The target was an N-acetyltransferase domain-containing protein from Endozoicomonas.

Target sequence: MSSPIVHKTQIRKAREIDIRPLIELCKESLLSSYGELVEAEQLHPWSEGGDIEKYVRGIWPQMLVAVAGPDLVGMLALQGNHIDIVWVSQTMRQQGIGQMLMDNAEEEVAQLCESIEVECLGPDIKTIQFYEDRGYVRKREYVDNISGVEKIVMSRTFESV

Its site spanned several strands, their neighbouring loops and a helix, mixing charged and hydrophobic residues. The starting minibinder, 91 residues long, met it mainly through its first helix.

Starting sequence: NVADKLEIVYGLFMYQVRIARRESSDKDERKAFLKEFMRAFVERLEKLEEKRPLPPKVASLLIKLINALYDAYAAGADDEEIRRVYQAFVQ

Every structure and outcome here was computed, and none was confirmed by experiment. Each mutant was built from, and compared with, the best design so far, the incumbent. Mutations always refer to the binder, and the partners they touch to the target.

## E7L+M14L

The binder's Glu7 formed a salt bridge with the target's Lys13 but sat near the like-charged Glu108, while Met14 grazed Gln79. Set against the starting design, the mutant was predicted to bind about equally, and was not kept. Leu7 rested on Gln62 and Leu14 on Gln79. Added packing and relief from repulsion may have offset the lost bridge.

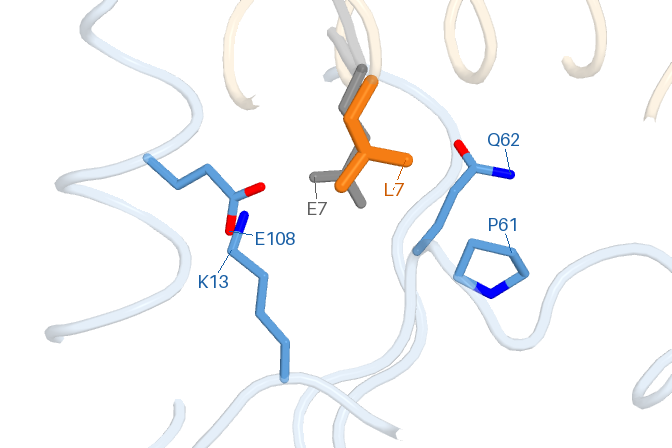
E7L near the target's Lys13, Gln62 and Glu108, with the old side chain gray, the new one orange and target residues blue. Throughout, dashed lines are the polar contacts of just the one model drawn; the text follows the consensus of the predictions, so the two can differ.

## R18T+L48F

Arg18 paired with the target's Asp84, and Leu48 brushed Leu112. The mutant's predicted binding fell far short of the incumbent's. No reliable pose emerged, so the two mutations could not be told apart.

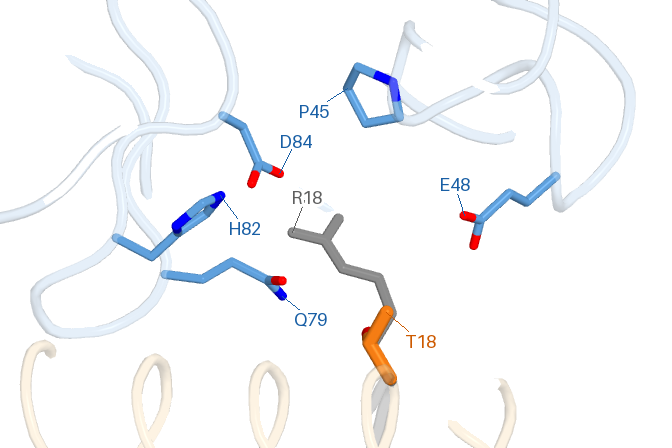
R18T, laid onto the earlier pose, near the target's Gln79, His82 and Asp84.

## R18H

Here Arg18, the partner of the target's Asp84, changed alone. With histidine in place, expected affinity was far lower, and the model could not place the binder confidently. Shorter and mostly uncharged, histidine probably could not sustain the salt bridge.

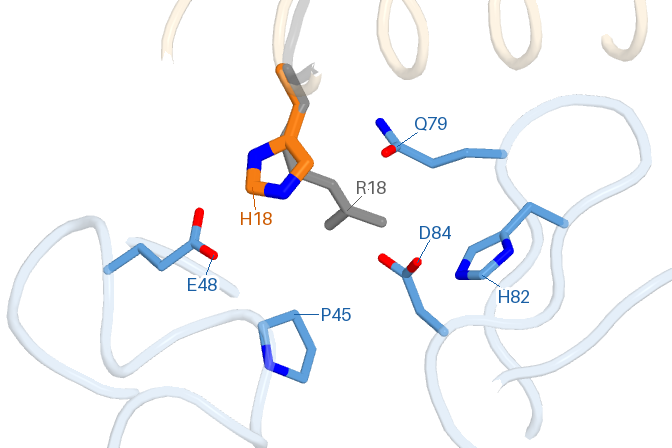
R18H, laid onto the earlier pose, near the target's His82 and Asp84.

## E7N+P53R

Glu7 still bridged to the target's Lys13, while Pro53, in a loop, had no regular partner. This mutant was predicted to bind tighter and became the incumbent. Asn7 hydrogen-bonded to Gln62 and the Pro61 backbone, and Arg53 just reached Ala110. The binder's Arg44 gained contact with Glu114, while Asp4 lost its hydrogen bond to Gln111. A neutral residue may have suited position 7, though either mutation could have contributed.

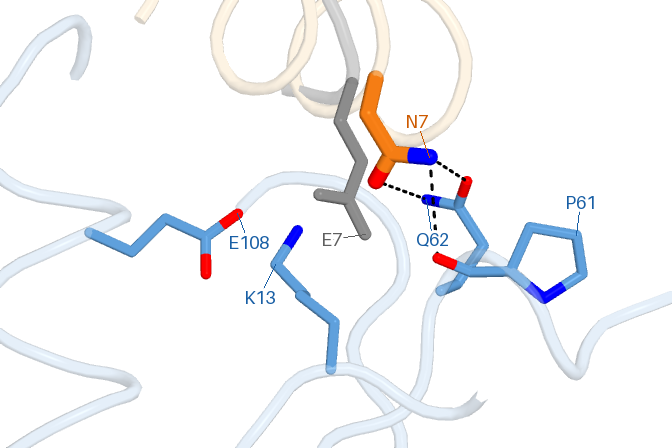
E7N among the target's Lys13, Pro61, Gln62 and Glu108.

## N7S+L54F

Asn7 hydrogen-bonded to the target's Pro61 and Gln62, and Leu54 lay against Leu112. In the model, the mutant underperformed the incumbent. Ser7 bonded to Lys13 instead, Phe54 stayed on Leu112, and the binder's Tyr15 lost its hydrogen bond to His82. Serine was perhaps too short to hold the Pro61 loop, but its effect was not isolated.

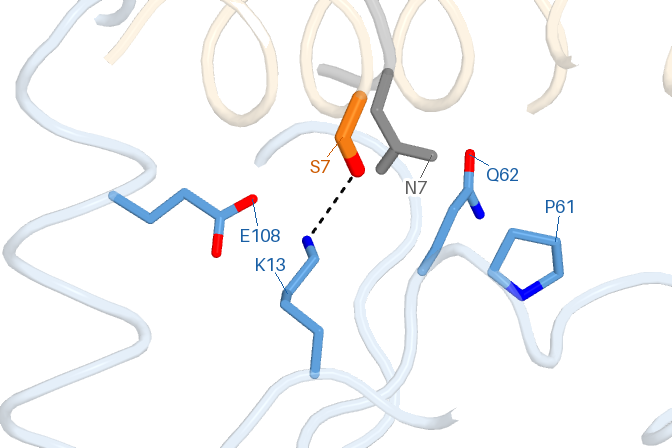
N7S near the target's Lys13, Pro61 and Gln62.

## K5E+R22D

Lys5 hydrogen-bonded to the target's Gln111 and touched Leu112, while Arg22 paired with Glu119. Once both were acidic, predicted affinity was lower. Glu5 kept only the Leu112 contact, Asp22 had no lasting partner, and Asn7 lost a hydrogen bond to Gln62. Two charge reversals plausibly sat poorly against a site rich in carboxylates.

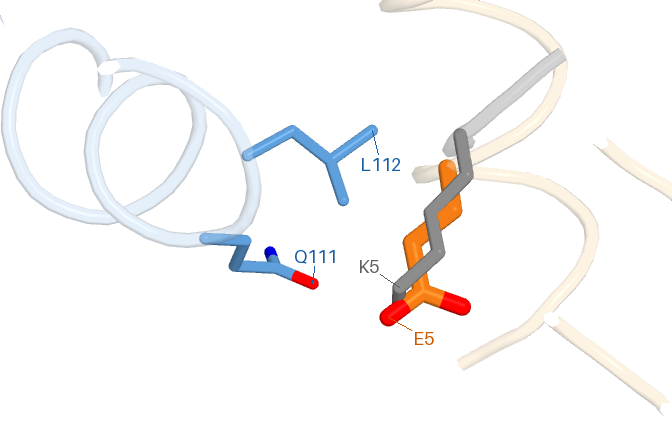
K5E beside the target's Gln111 and Leu112.

## D4Y+L54F

Asp4 made a salt bridge with the target's Lys13, and Leu54 touched Leu112. Against the incumbent, the mutant was predicted to bind more weakly. Tyr4 leaned on Gln111, and Phe54 again met Leu112. The lost bridge may have mattered, but Phe54, now present in two setbacks, was also a suspect.

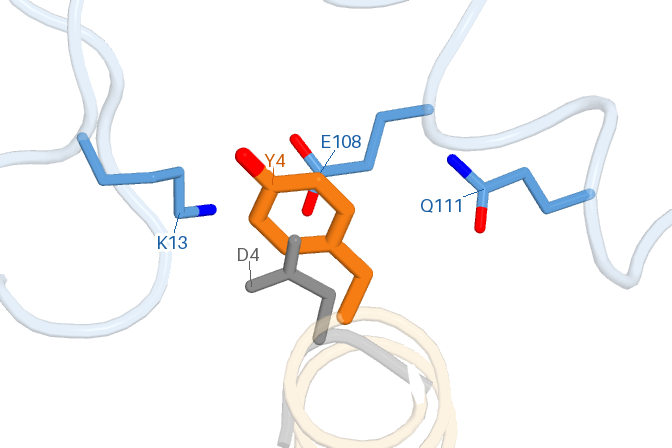
D4Y near the target's Lys13, Glu108 and Gln111.

## R18Y+L62M

Arg18 held the target's Asp84, and Leu62, on the third helix, touched Leu112. Modelled binding trailed the incumbent's badly, with no trustworthy pose. Losing the salt bridge would fit both earlier replacements of Arg18, although Met62 could have added to the damage.

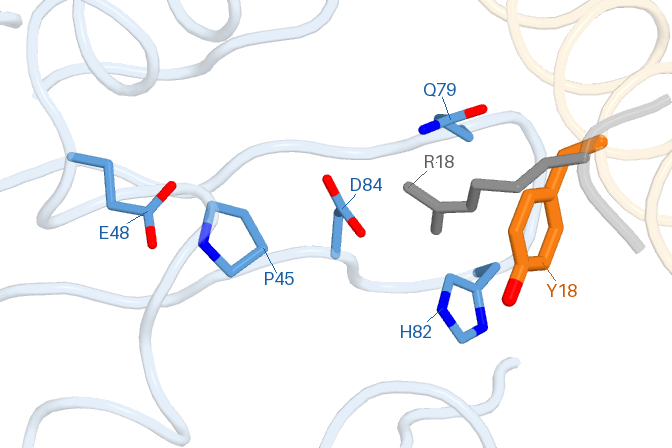
R18Y near the target's Gln79, His82 and Asp84.

## I8M

Ile8 sat against the target's Glu108 and Leu112. With methionine there, expected affinity was higher, and this mutant took over as incumbent. Met8 kept both contacts and also reached Val109. Its longer, flexible, unbranched side chain probably fitted this largely hydrophobic patch more closely.

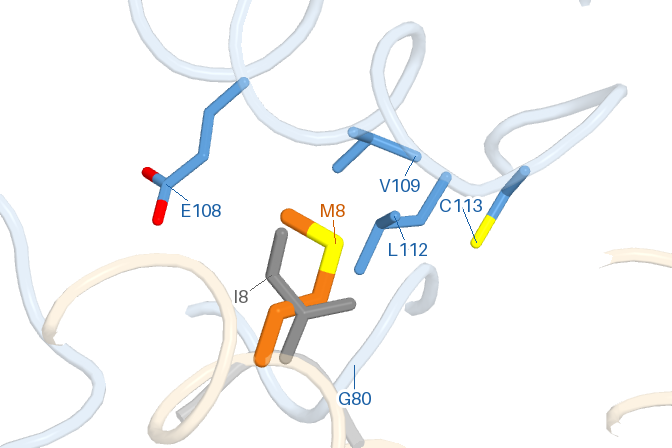
I8M among the target's Glu108, Val109 and Leu112.

## R44Y

Arg44, on the second helix, bridged to the target's Glu114, hydrogen-bonded to the Leu112 backbone and lay along Leu112 through Glu114. The mutant was predicted to bind far more weakly than the incumbent. Tyr44 kept the backbone bond and touched Glu114, but the salt bridge vanished, and the binder's Lys5, Leu48 and Leu54 all lost their packing on Leu112. Arginine apparently supplied a charge and shape that steadied this whole cluster.

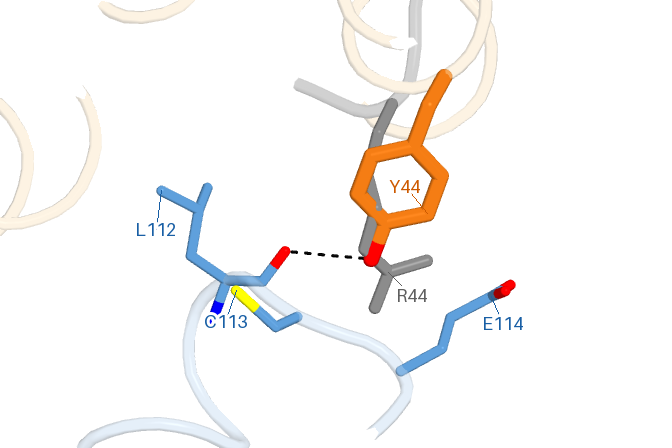
R44Y beside the target's Leu112, Cys113 and Glu114.

## N7L+I19V

Asn7 now bonded only to the target's Pro61 backbone, and Ile19 had no consistent partner. The mutant outperformed the incumbent in the prediction and replaced it. Leu7 nestled against Pro61 and Gln62, while Val19 stayed out of contact. The binder's Arg18 gained a hydrogen bond to His82, and Phe41 left Leu112. Leucine's packing may have helped, but it had only tied earlier, when replacing glutamate alongside M14L, so context or Val19 could also have mattered.

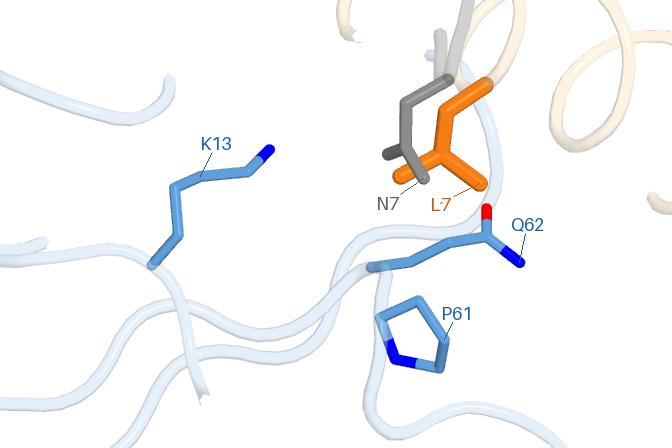
N7L near the target's Lys13, Pro61 and Gln62.

## Y15P+R44L

Tyr15 lay on the target's Gln79 and His82, hydrogen-bonding to the latter, and Arg44 held Glu114 and the Leu112 backbone. With both replaced, computed affinity dropped steeply, and the pose was uncertain. Proline tends to disrupt helices and leucine cannot form a salt bridge, so either could have been responsible.

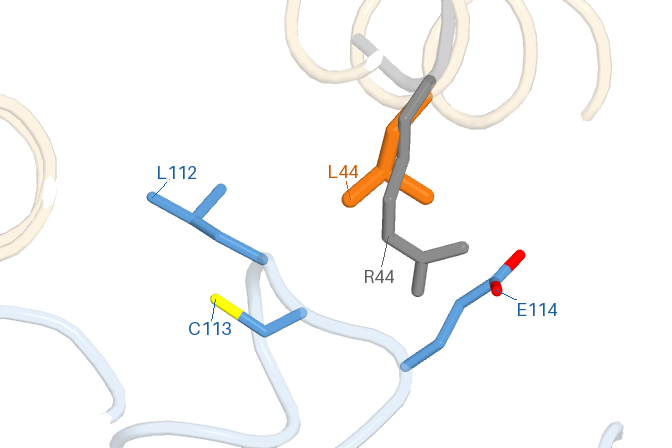
R44L, laid onto the earlier pose, near the target's Leu112, Cys113 and Glu114.

## L7Q+M8Y

Leu7 covered the target's Pro61 and Gln62, while Met8 touched Gly80, Glu108, Val109 and Leu112. Compared with the incumbent, the mutant's predicted binding was much weaker. Gln7 kept its contacts and added a hydrogen bond to the Pro61 backbone. Tyr8, however, only skimmed Gly80 and Leu112, and the binder's Leu12 lost Cys113. A rigid ring that fitted poorly at position 8 seemed the likelier cause.

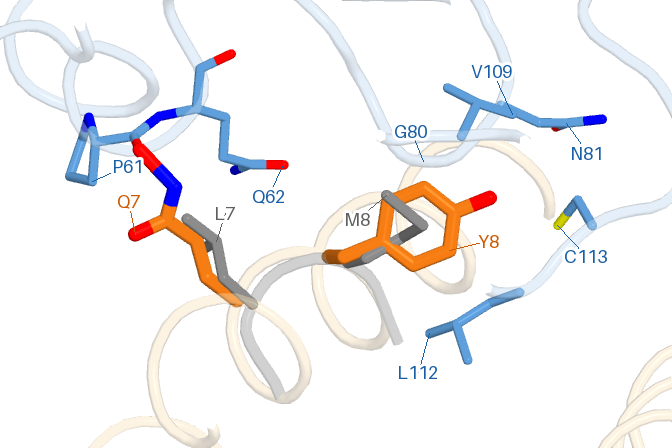
L7Q+M8Y near the target's Pro61, Gln62, Gly80, Val109 and Leu112.

## L7Y+R44I

Leu7 rested on the target's Pro61 and Gln62, and Arg44 paired with Glu114. The mutant lagged far behind the incumbent in modelled binding, and no dependable pose was found. Removing Arg44 had been costly even alone, so this said little about tyrosine at position 7.

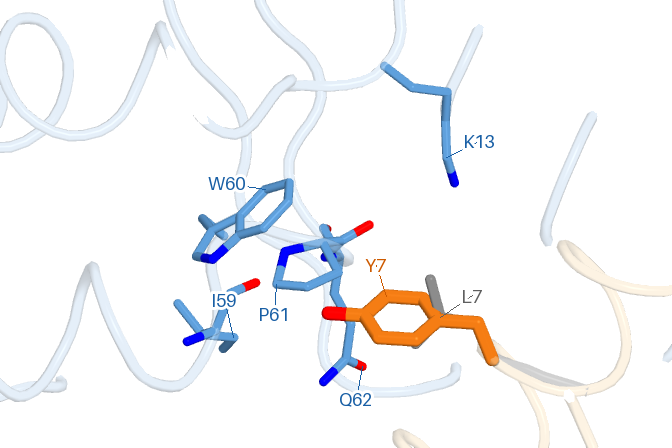
L7Y, laid onto the earlier pose, near the target's Trp60, Pro61 and Gln62.

## L12G+Y15H

Leu12 touched the target's Gly80, Asn81 and Cys113, while Tyr15 met Gln79 and His82. After these mutations, expected affinity was about unchanged, and the incumbent stayed. Gly12 hardly reached the target, and His15 still lay against His82. The binder's Arg18 lost its hydrogen bond to His82, while Asp4 regained its bridge to Lys13. The contacts did not clearly explain why so much packing could be spared.

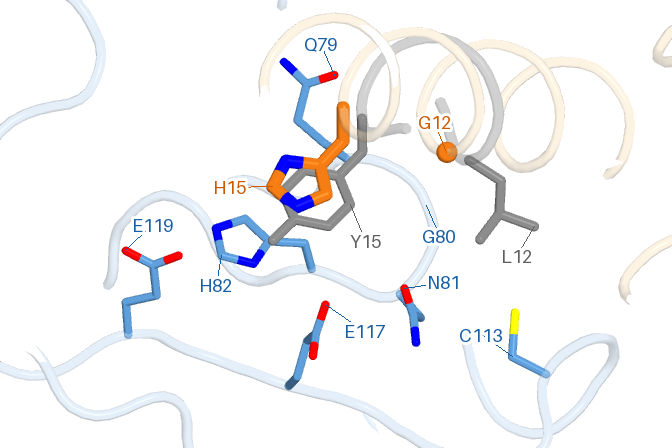
L12G+Y15H near the target's Gln79, Gly80, Asn81, His82 and Cys113.

## K5R+G11A

Lys5 hydrogen-bonded to the target's Gln111 and touched Leu112, and Gly11 lightly contacted Gln62, Gln79 and Gly80. The mutant was predicted to bind much more weakly than the incumbent. Arg5 kept Leu112 but lost the hydrogen bond, and Ala11 pressed on Gln62 and Gln79. The added methyl may have crowded a close approach, though the contacts left so large a drop unexplained.

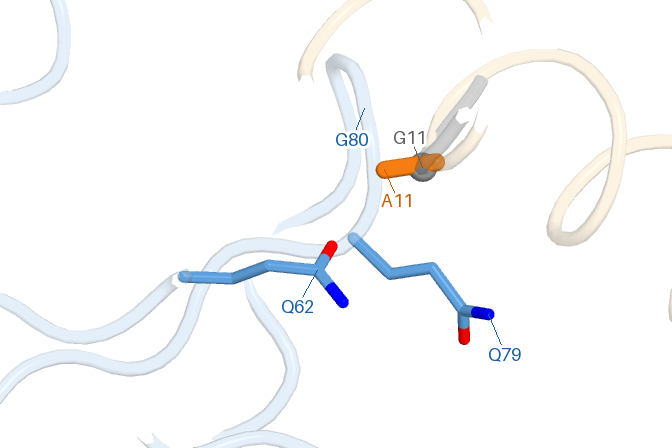
G11A beside the target's Gln62, Gln79 and Gly80.

## What the target wanted

The best design was the N7L+I19V mutant, which carried E7L+I8M+I19V+P53R relative to the start. It was predicted to bind far better than the starting design, with a confidently modelled interface.

Final sequence: NVADKLLMVYGLFMYQVRVARRESSDKDERKAFLKEFMRAFVERLEKLEEKRRLPPKVASLLIKLINALYDAYAAGADDEEIRRVYQAFVQ

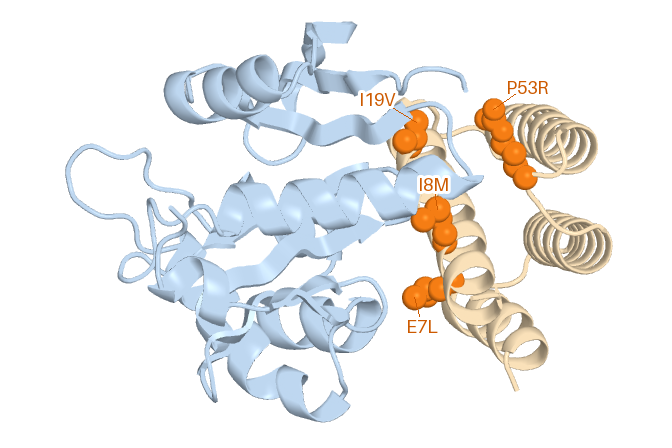
The final complex, with the target pale blue, the binder pale orange and side chains that differ from the start as orange spheres.

The predictions favored two arginine anchors on the binder: Arg18 facing the target's Asp84, and Arg44 facing Glu114 and the Leu112 backbone. Every mutant lacking either fared far worse, including a single mutation at each position. They also favored flexible, hydrophobic Met8 against the target's Val109 and Leu112, with the binder's Leu48, Leu54 and Leu62 gathered around that same leucine.

Paired mutations gave more tentative support to a neutral residue such as Leu7 against the target's Pro61 and Gln62, to Lys5 at Gln111, to Arg22 at Glu119, and to tiny Gly11. The binder's Leu12 and Tyr15 made contacts but tolerated joint replacement by glycine and histidine.

Above all, the predictions argued against giving up either anchor. Less firmly, they discouraged acids at binder positions 5 and 22, aromatic rings at 4, 8 and 54, and proline within the first helix.